The starting design is a nanobody of 122 residues, modelled against a DUF952 domain-containing protein from Alphaproteobacteria. Every structure and binding effect described here comes from computation, and none has been measured.

Target sequence: MIENTPEFVYRLASAEEWRQAQETGALPRRDIDVKDGYFHLSTREQALKTARLHFAGATDLVALEIPLAAIADKVKFELAPKRGEAFPHYHGDLLSSHVRKAIRLEPNGAAFSFGGDQ

Starting nanobody sequence: QVQLQESGGGLVQAGGSLRLSCAASGNTISRYIVGWYRQAPGKEREFVASIDSKGKTNYADSVKGRFTISRDNAKNTVYLQMNSLKPEDTAVYYCAVIVMFSGGRAYLVTYWGQGTQVTVSS

Residues are numbered sequentially along each chain, without an antibody numbering scheme, and every change is in the nanobody. Its framework residues Y37 and F47 rest on target A69. In CDR1, I33 touches target T5, while CDR2 faces target E7, F8, P67 and R100. CDR3 lays I98, M100 and L108 over a largely nonpolar patch that includes target P6, L68, A69, A72, V75 and F77.

Should a mutant with D to I at position 52, N to Y at 58, V to A at 99 and L to Y at 108 be avoided? D52 lies against target E7, N58 hydrogen-bonds to target R100, V99 grazes target T5, and L108 covers target L68, V75 and F77.

Result: Yes, predicted binding drops sharply. No reliable complex emerges, so the damage cannot be traced to any one change.

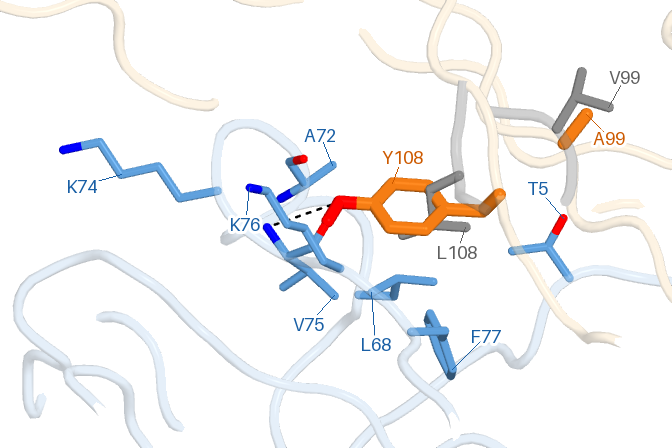
L108Y and V99A near target T5, L68, V75 and F77, with old side chains gray, new ones orange and target residues blue. The close-ups each come from a single predicted structure, whose polar contacts are dashed; the text goes by what most predictions agree on, which may be fewer bonds.

Is binding increased, decreased or unchanged by I to L at position 98? This CDR3 isoleucine rests on target A69 and A72.

Result: Predicted binding is increased, and the mutant becomes the best design so far. L98 keeps those contacts, reaches target L68 and makes a backbone hydrogen bond with target T5. Nearby, M100 gains target E3 while L108 loses target V75. Leucine branches farther from the backbone than isoleucine, which probably suits this nonpolar patch.

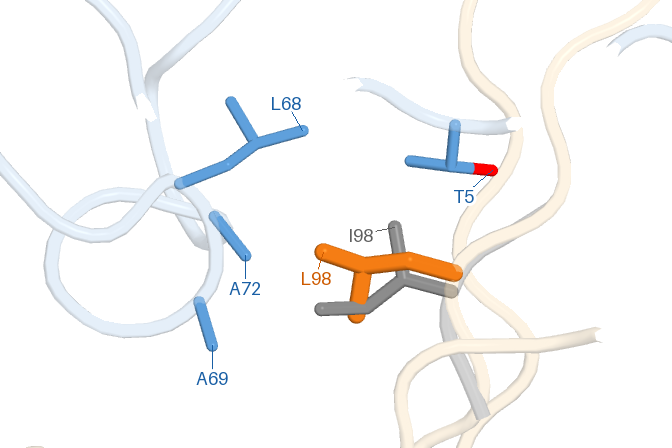
I98L with target T5, L68, A69 and A72.

Would D to N at position 52, K to R at 56, L to Y at 98 and S to I at 102 give better or worse binding than the best design so far? D52 and K56 both touch target E7, L98 sits on the nonpolar patch, and S102 holds target M1 and E3.

Result: Worse, by prediction. N52 hydrogen-bonds to target E7 and R56 forms a salt bridge with it, but Y98 loses target T5 and L68, and I102 lets go altogether. The CDR3 losses may outweigh the CDR2 gains.

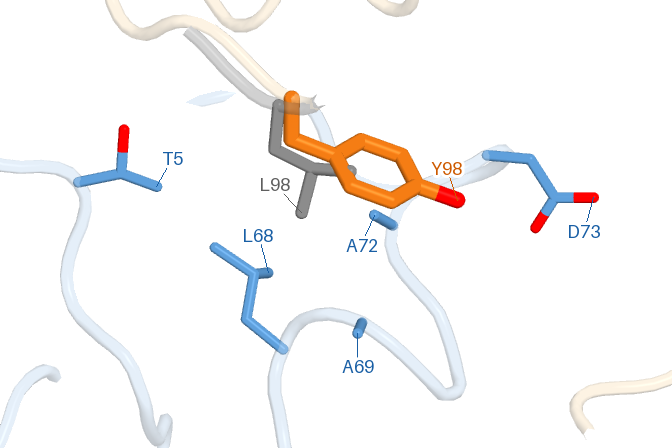
L98Y with target T5, L68, A69 and A72.

How should M to L at position 100 rank against the best design so far? In CDR3, M100 lies among target E3, T5, P6 and F77.

Result: Far below it in predicted binding. L100 keeps the backbone hydrogen bonds and most of the packing, giving up only its packing against target E3. The contacts hardly explain so large a fall, though methionine's flexible, unbranched chain may fit where a forked one cannot.

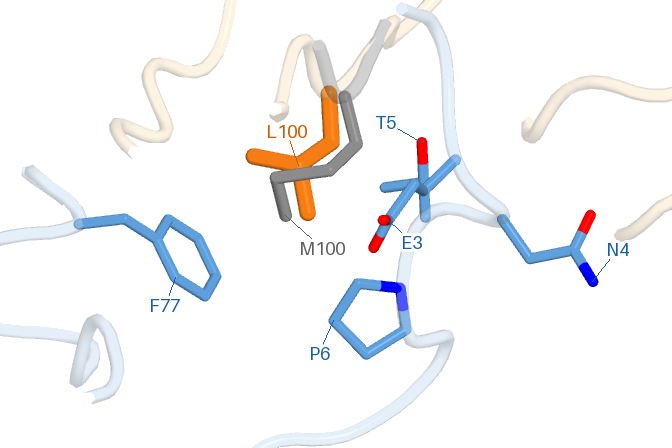
M100L with target E3, T5, P6 and F77.

Does binding go down after Y to W at position 32, D to Y at 52, L to N at 98 and L to V at 108? Y32 touches target I2, D52 meets target E7, and both leucines contact target L68.

Result: Yes, predicted binding falls steeply, and the model finds no dependable placement. Making one leucine polar and shortening the other could weaken the nonpolar contact, but the new aromatic rings may also contribute.

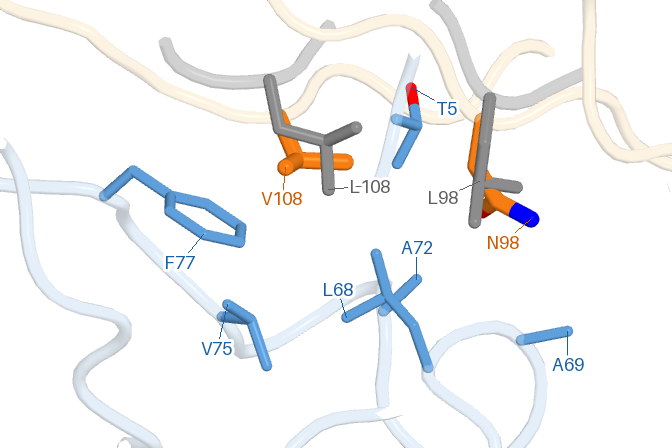
L98N and L108V with target L68, A69, A72 and F77.

Should N to D at position 58 be avoided? This CDR2 asparagine lies against target P67 and hydrogen-bonds to target R100.

Result: Yes, predicted binding is much weaker, with no trustworthy pose. Aspartate might seem a good partner for arginine, but target E7 is also close. Added negative charge, or the loss of the amide's hydrogen-bond donor, may be the problem.

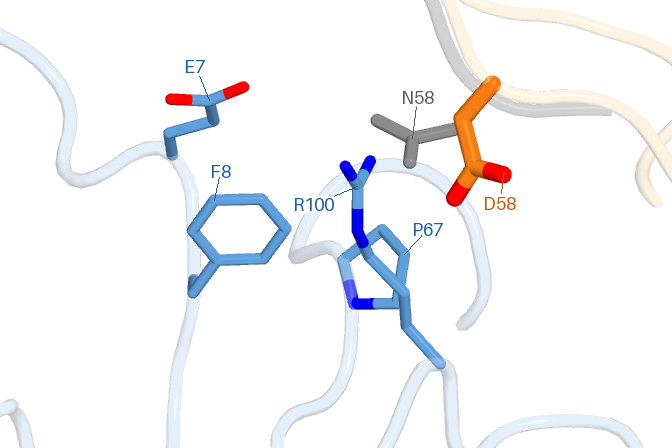
N58D laid onto the earlier design's pose, with target E7, F8, P67 and R100.

How would you classify the effect of D to A at position 52, L to Y at 98, F to L at 101 and Y to S at 107? D52 touches target E7, L98 covers target L68, A69 and A72, F101 rests on target I2, and Y107 brushes target F77.

Result: Predicted binding is greatly decreased. A52 and L101 keep their partners, but S107 makes no lasting contact, Y98 loses target L68 and A69, and M100 slips off target T5 and P6. The bulky ring may disturb CDR3 packing, although it is not tested alone.

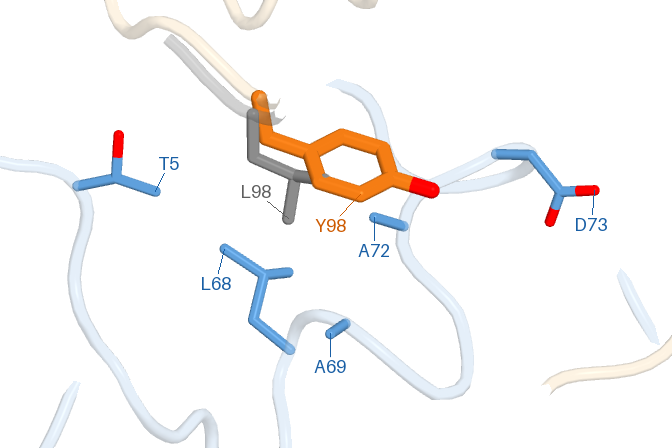
L98Y with target T5, L68, A69 and A72.

Would D to T at position 52 bind better or worse than the best design so far? In CDR2, D52 places its negative charge beside that of target E7.

Result: Neither; predicted binding is about the same, and the change is not kept. T52 still touches target E7. Removing the like charge brings no clear gain here, perhaps because the nanobody's K54 and K56 already offset it.

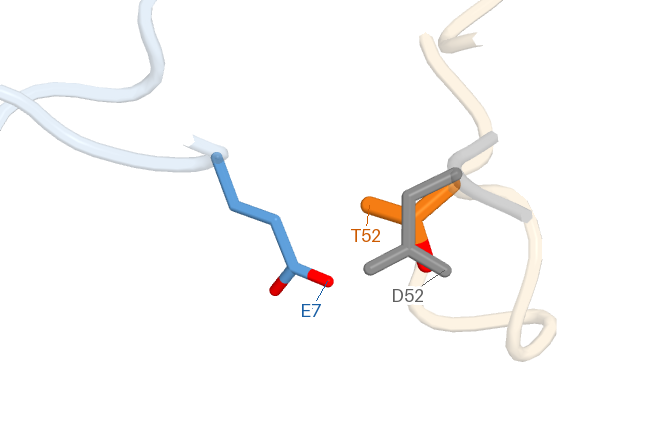
D52T with target E7.

Where should a mutant with S to K at position 50, T to I at 57, F to W at 101 and S to D at 102 rank? S50 grazes target A69, T57 has no regular partner, F101 touches target I2, and S102 holds target M1 and E3.

Result: Far below the best design so far in predicted binding, with no credible docking. A long lysine may crowd target A69, or D102 may repel target E3, but the effects cannot be separated.

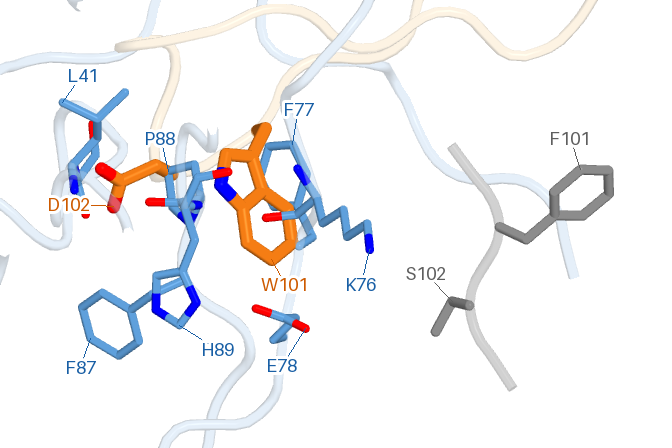
F101W and S102D laid onto the earlier design's pose, with target residues including K76, F77, E78 and F87.

Does binding go down after T to S at position 110? This CDR3 threonine only brushes target A72.

Result: Yes, it is predicted to go down. S110 has no steady contact, and the nanobody's L98 loses target L68. Threonine's methyl group probably supports the neighbouring packing, so even a marginal contact can matter.

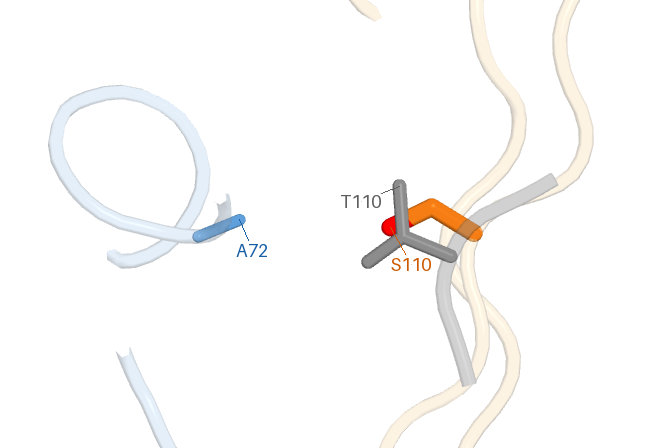
T110S with target A72.

Should the combination of D to T at position 52, K to G at 54, K to S at 56 and F to Y at 101 be avoided? D52 touches target E7, and K54 has no steady partner. K56 lies on target E7 and F8, near the like charge of target R100, while F101 rests on target I2.

Result: No, predicted binding improves, and all four changes enter the best design so far. S56 and the unchanged N58 now hydrogen-bond to target E7. T52 and Y101 keep their partners, and G54 has none. A neutral, polar CDR2 plausibly suits a surface bearing both charges. T52 alone made no clear difference, so the gain seems to need at least one of the other changes.

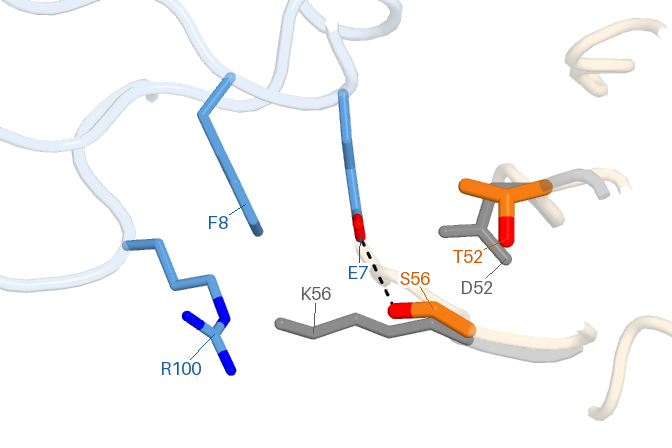
K56S and D52T with target E7, F8 and R100.

Is binding increased, decreased or unchanged by N to G at position 58? N58 now links target E7 and R100 through hydrogen bonds and touches target P67.

Result: Decreased, in the prediction. Glycine keeps none of these contacts, and framework Y37 loses its packing on target A69. Together with the aspartate mutant, this suggests that the neutral amide is especially well suited here.

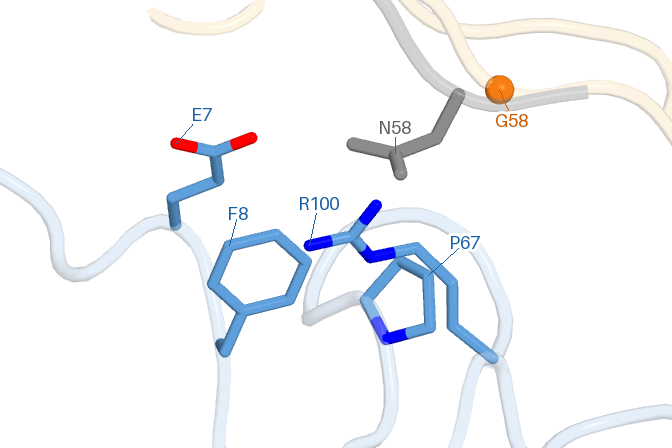
N58G with target E7, F8, P67 and R100.

Would S to T at position 50, L to Y at 98, R to P at 105 and L to Y at 108 give better or worse binding? S50 grazes target A69, R105 touches target L79, and the leucines cover the nonpolar patch.

Result: Predicted binding is much worse than for the best design so far, and no convincing complex forms. The tyrosines may overfill the patch, or proline may distort CDR3.

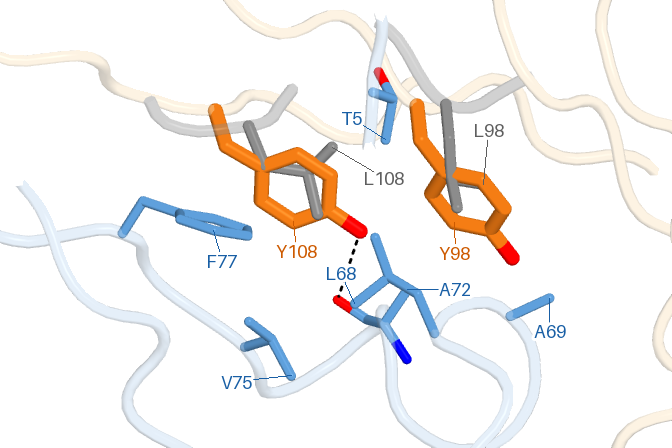
L108Y and L98Y with target L68, A69, A72 and F77.

How should T to D at position 52, which restores the starting residue, rank against the best design so far? T52 rests against target E7.

Result: Far below it in predicted binding, with no reliable pose. The opposite swap was neutral while K54 and K56 were present. Without those lysines, aspartate may face target E7 with its charge uncompensated. The effect of a change can depend on its neighbours.

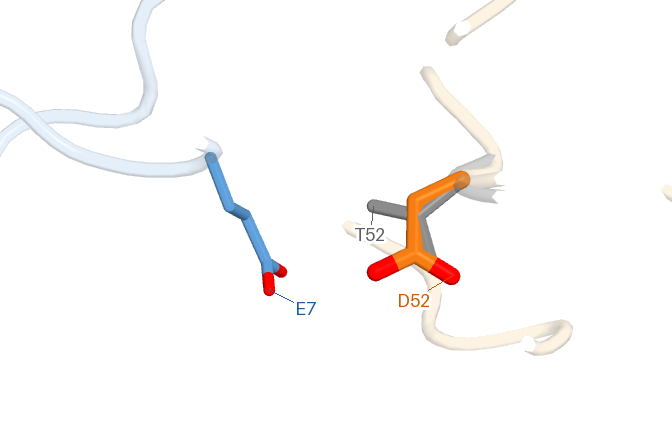
T52D laid onto the earlier design's pose, with target E7.

Does binding go down after S to Q at position 56, Y to K at 101, S to G at 102 and T to F at 110? S56 hydrogen-bonds to target E7, Y101 and S102 hold target M1, I2 and E3, and T110 brushes target A72.

Result: Yes, predicted binding declines. Q56 shifts to target F8 and R100, and F110 reaches target A72 and D73, but K101 and G102 only graze target I2. The nanobody's R45 also loses a salt bridge with target D73. A looser hold on the target's N-terminus is one plausible cause.

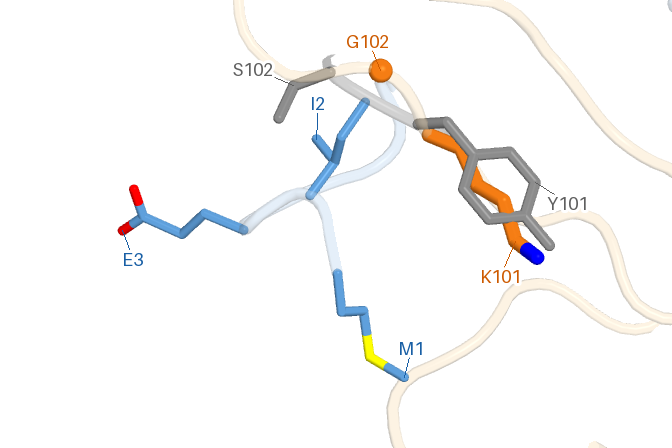
S102G and Y101K with target M1, I2 and E3.

Should a mutant with Y to H at position 32, G to R at 103, Y to E at 107 and T to V at 110 be avoided? Y32 touches target I2, G103 has no steady partner, and Y107 and T110 brush target F77 and A72, respectively.

Result: No, predicted binding rises, and this becomes the best design so far. V110 sits against target A72 and L108 regains target V75, although R45 loses its salt bridge with target D73. H32 and R103 only graze the target's N-terminus, and E107 has no lasting contact. Replacing threonine's hydroxyl with a methyl may suit the nonpolar patch, but no mutant isolates that change.

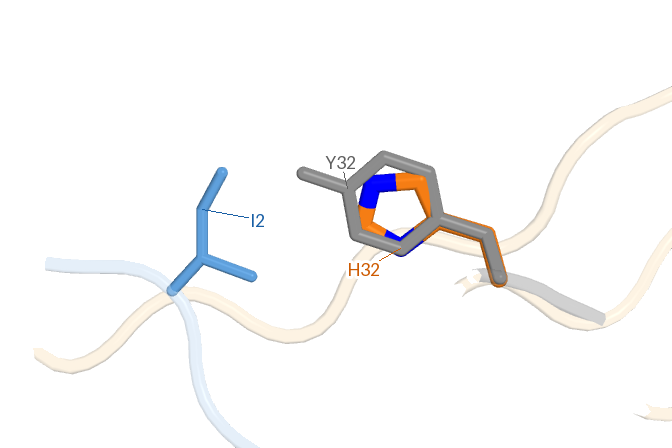
Y32H with target I2.

What happens to binding with I to V at position 33, N to S at 58, A to I at 106 and V to I at 110? I33 touches target T5, N58 links target E7 and R100, A106 rests on target F77, and V110 meets target A72.

Result: Predicted binding is decreased. I106 and I110 add contacts with target A86 and D73, respectively, while V33 moves from target T5 to E7. S58 keeps target P67 and R100, but hydrogen bonding to target E7 passes from positions 56 and 58 to T52 and S53. That rearrangement may cost more than the extra packing provides.

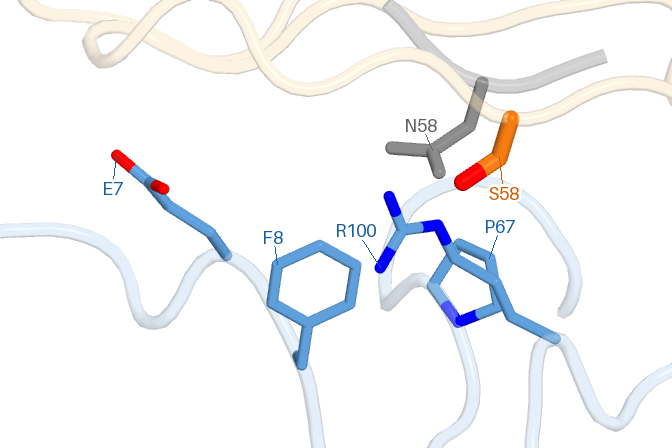
N58S with target E7, F8, P67 and R100.

The best design overall carries I to L at position 98, the combination T52, G54, S56 and Y101, and the combination H32, R103, E107 and V110. Its predicted binding is far better than that of the starting design, and its interface is modelled with confidence.

Final nanobody sequence: QVQLQESGGGLVQAGGSLRLSCAASGNTISRHIVGWYRQAPGKEREFVASITSGGSTNYADSVKGRFTISRDNAKNTVYLQMNSLKPEDTAVYYCAVLVMYSRGRAELVVYWGQGTQVTVSS

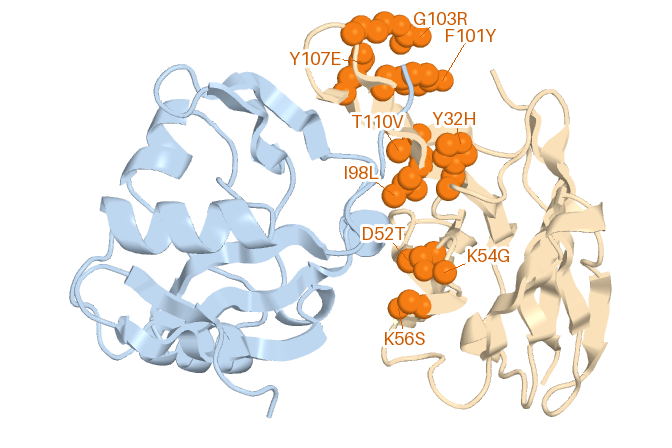
The whole final complex, with the target pale blue, the nanobody pale orange and side chains that differ from the start shown as orange spheres.

Against this target, the predictions favor well-fitted nonpolar side chains over target L68, A69, A72, V75 and F77. The nanobody supplies leucines at 98 and 108 and valine at 110, alongside framework Y37 and F47. Along the target's N-terminus, they favor methionine at 100, with an aromatic residue at 101 and serine at 102 present in every leading design. Around target E7 and R100, they favor neutral, polar groups: threonine at 52, serine at 56 and especially asparagine at 58.

Single changes argue against leucine at 100, serine at 110, aspartate or glycine at 58, and aspartate at 52 once the nearby lysines are gone. Tyrosine at 98 or 108 also looks unfavorable, though that evidence comes only from combined changes.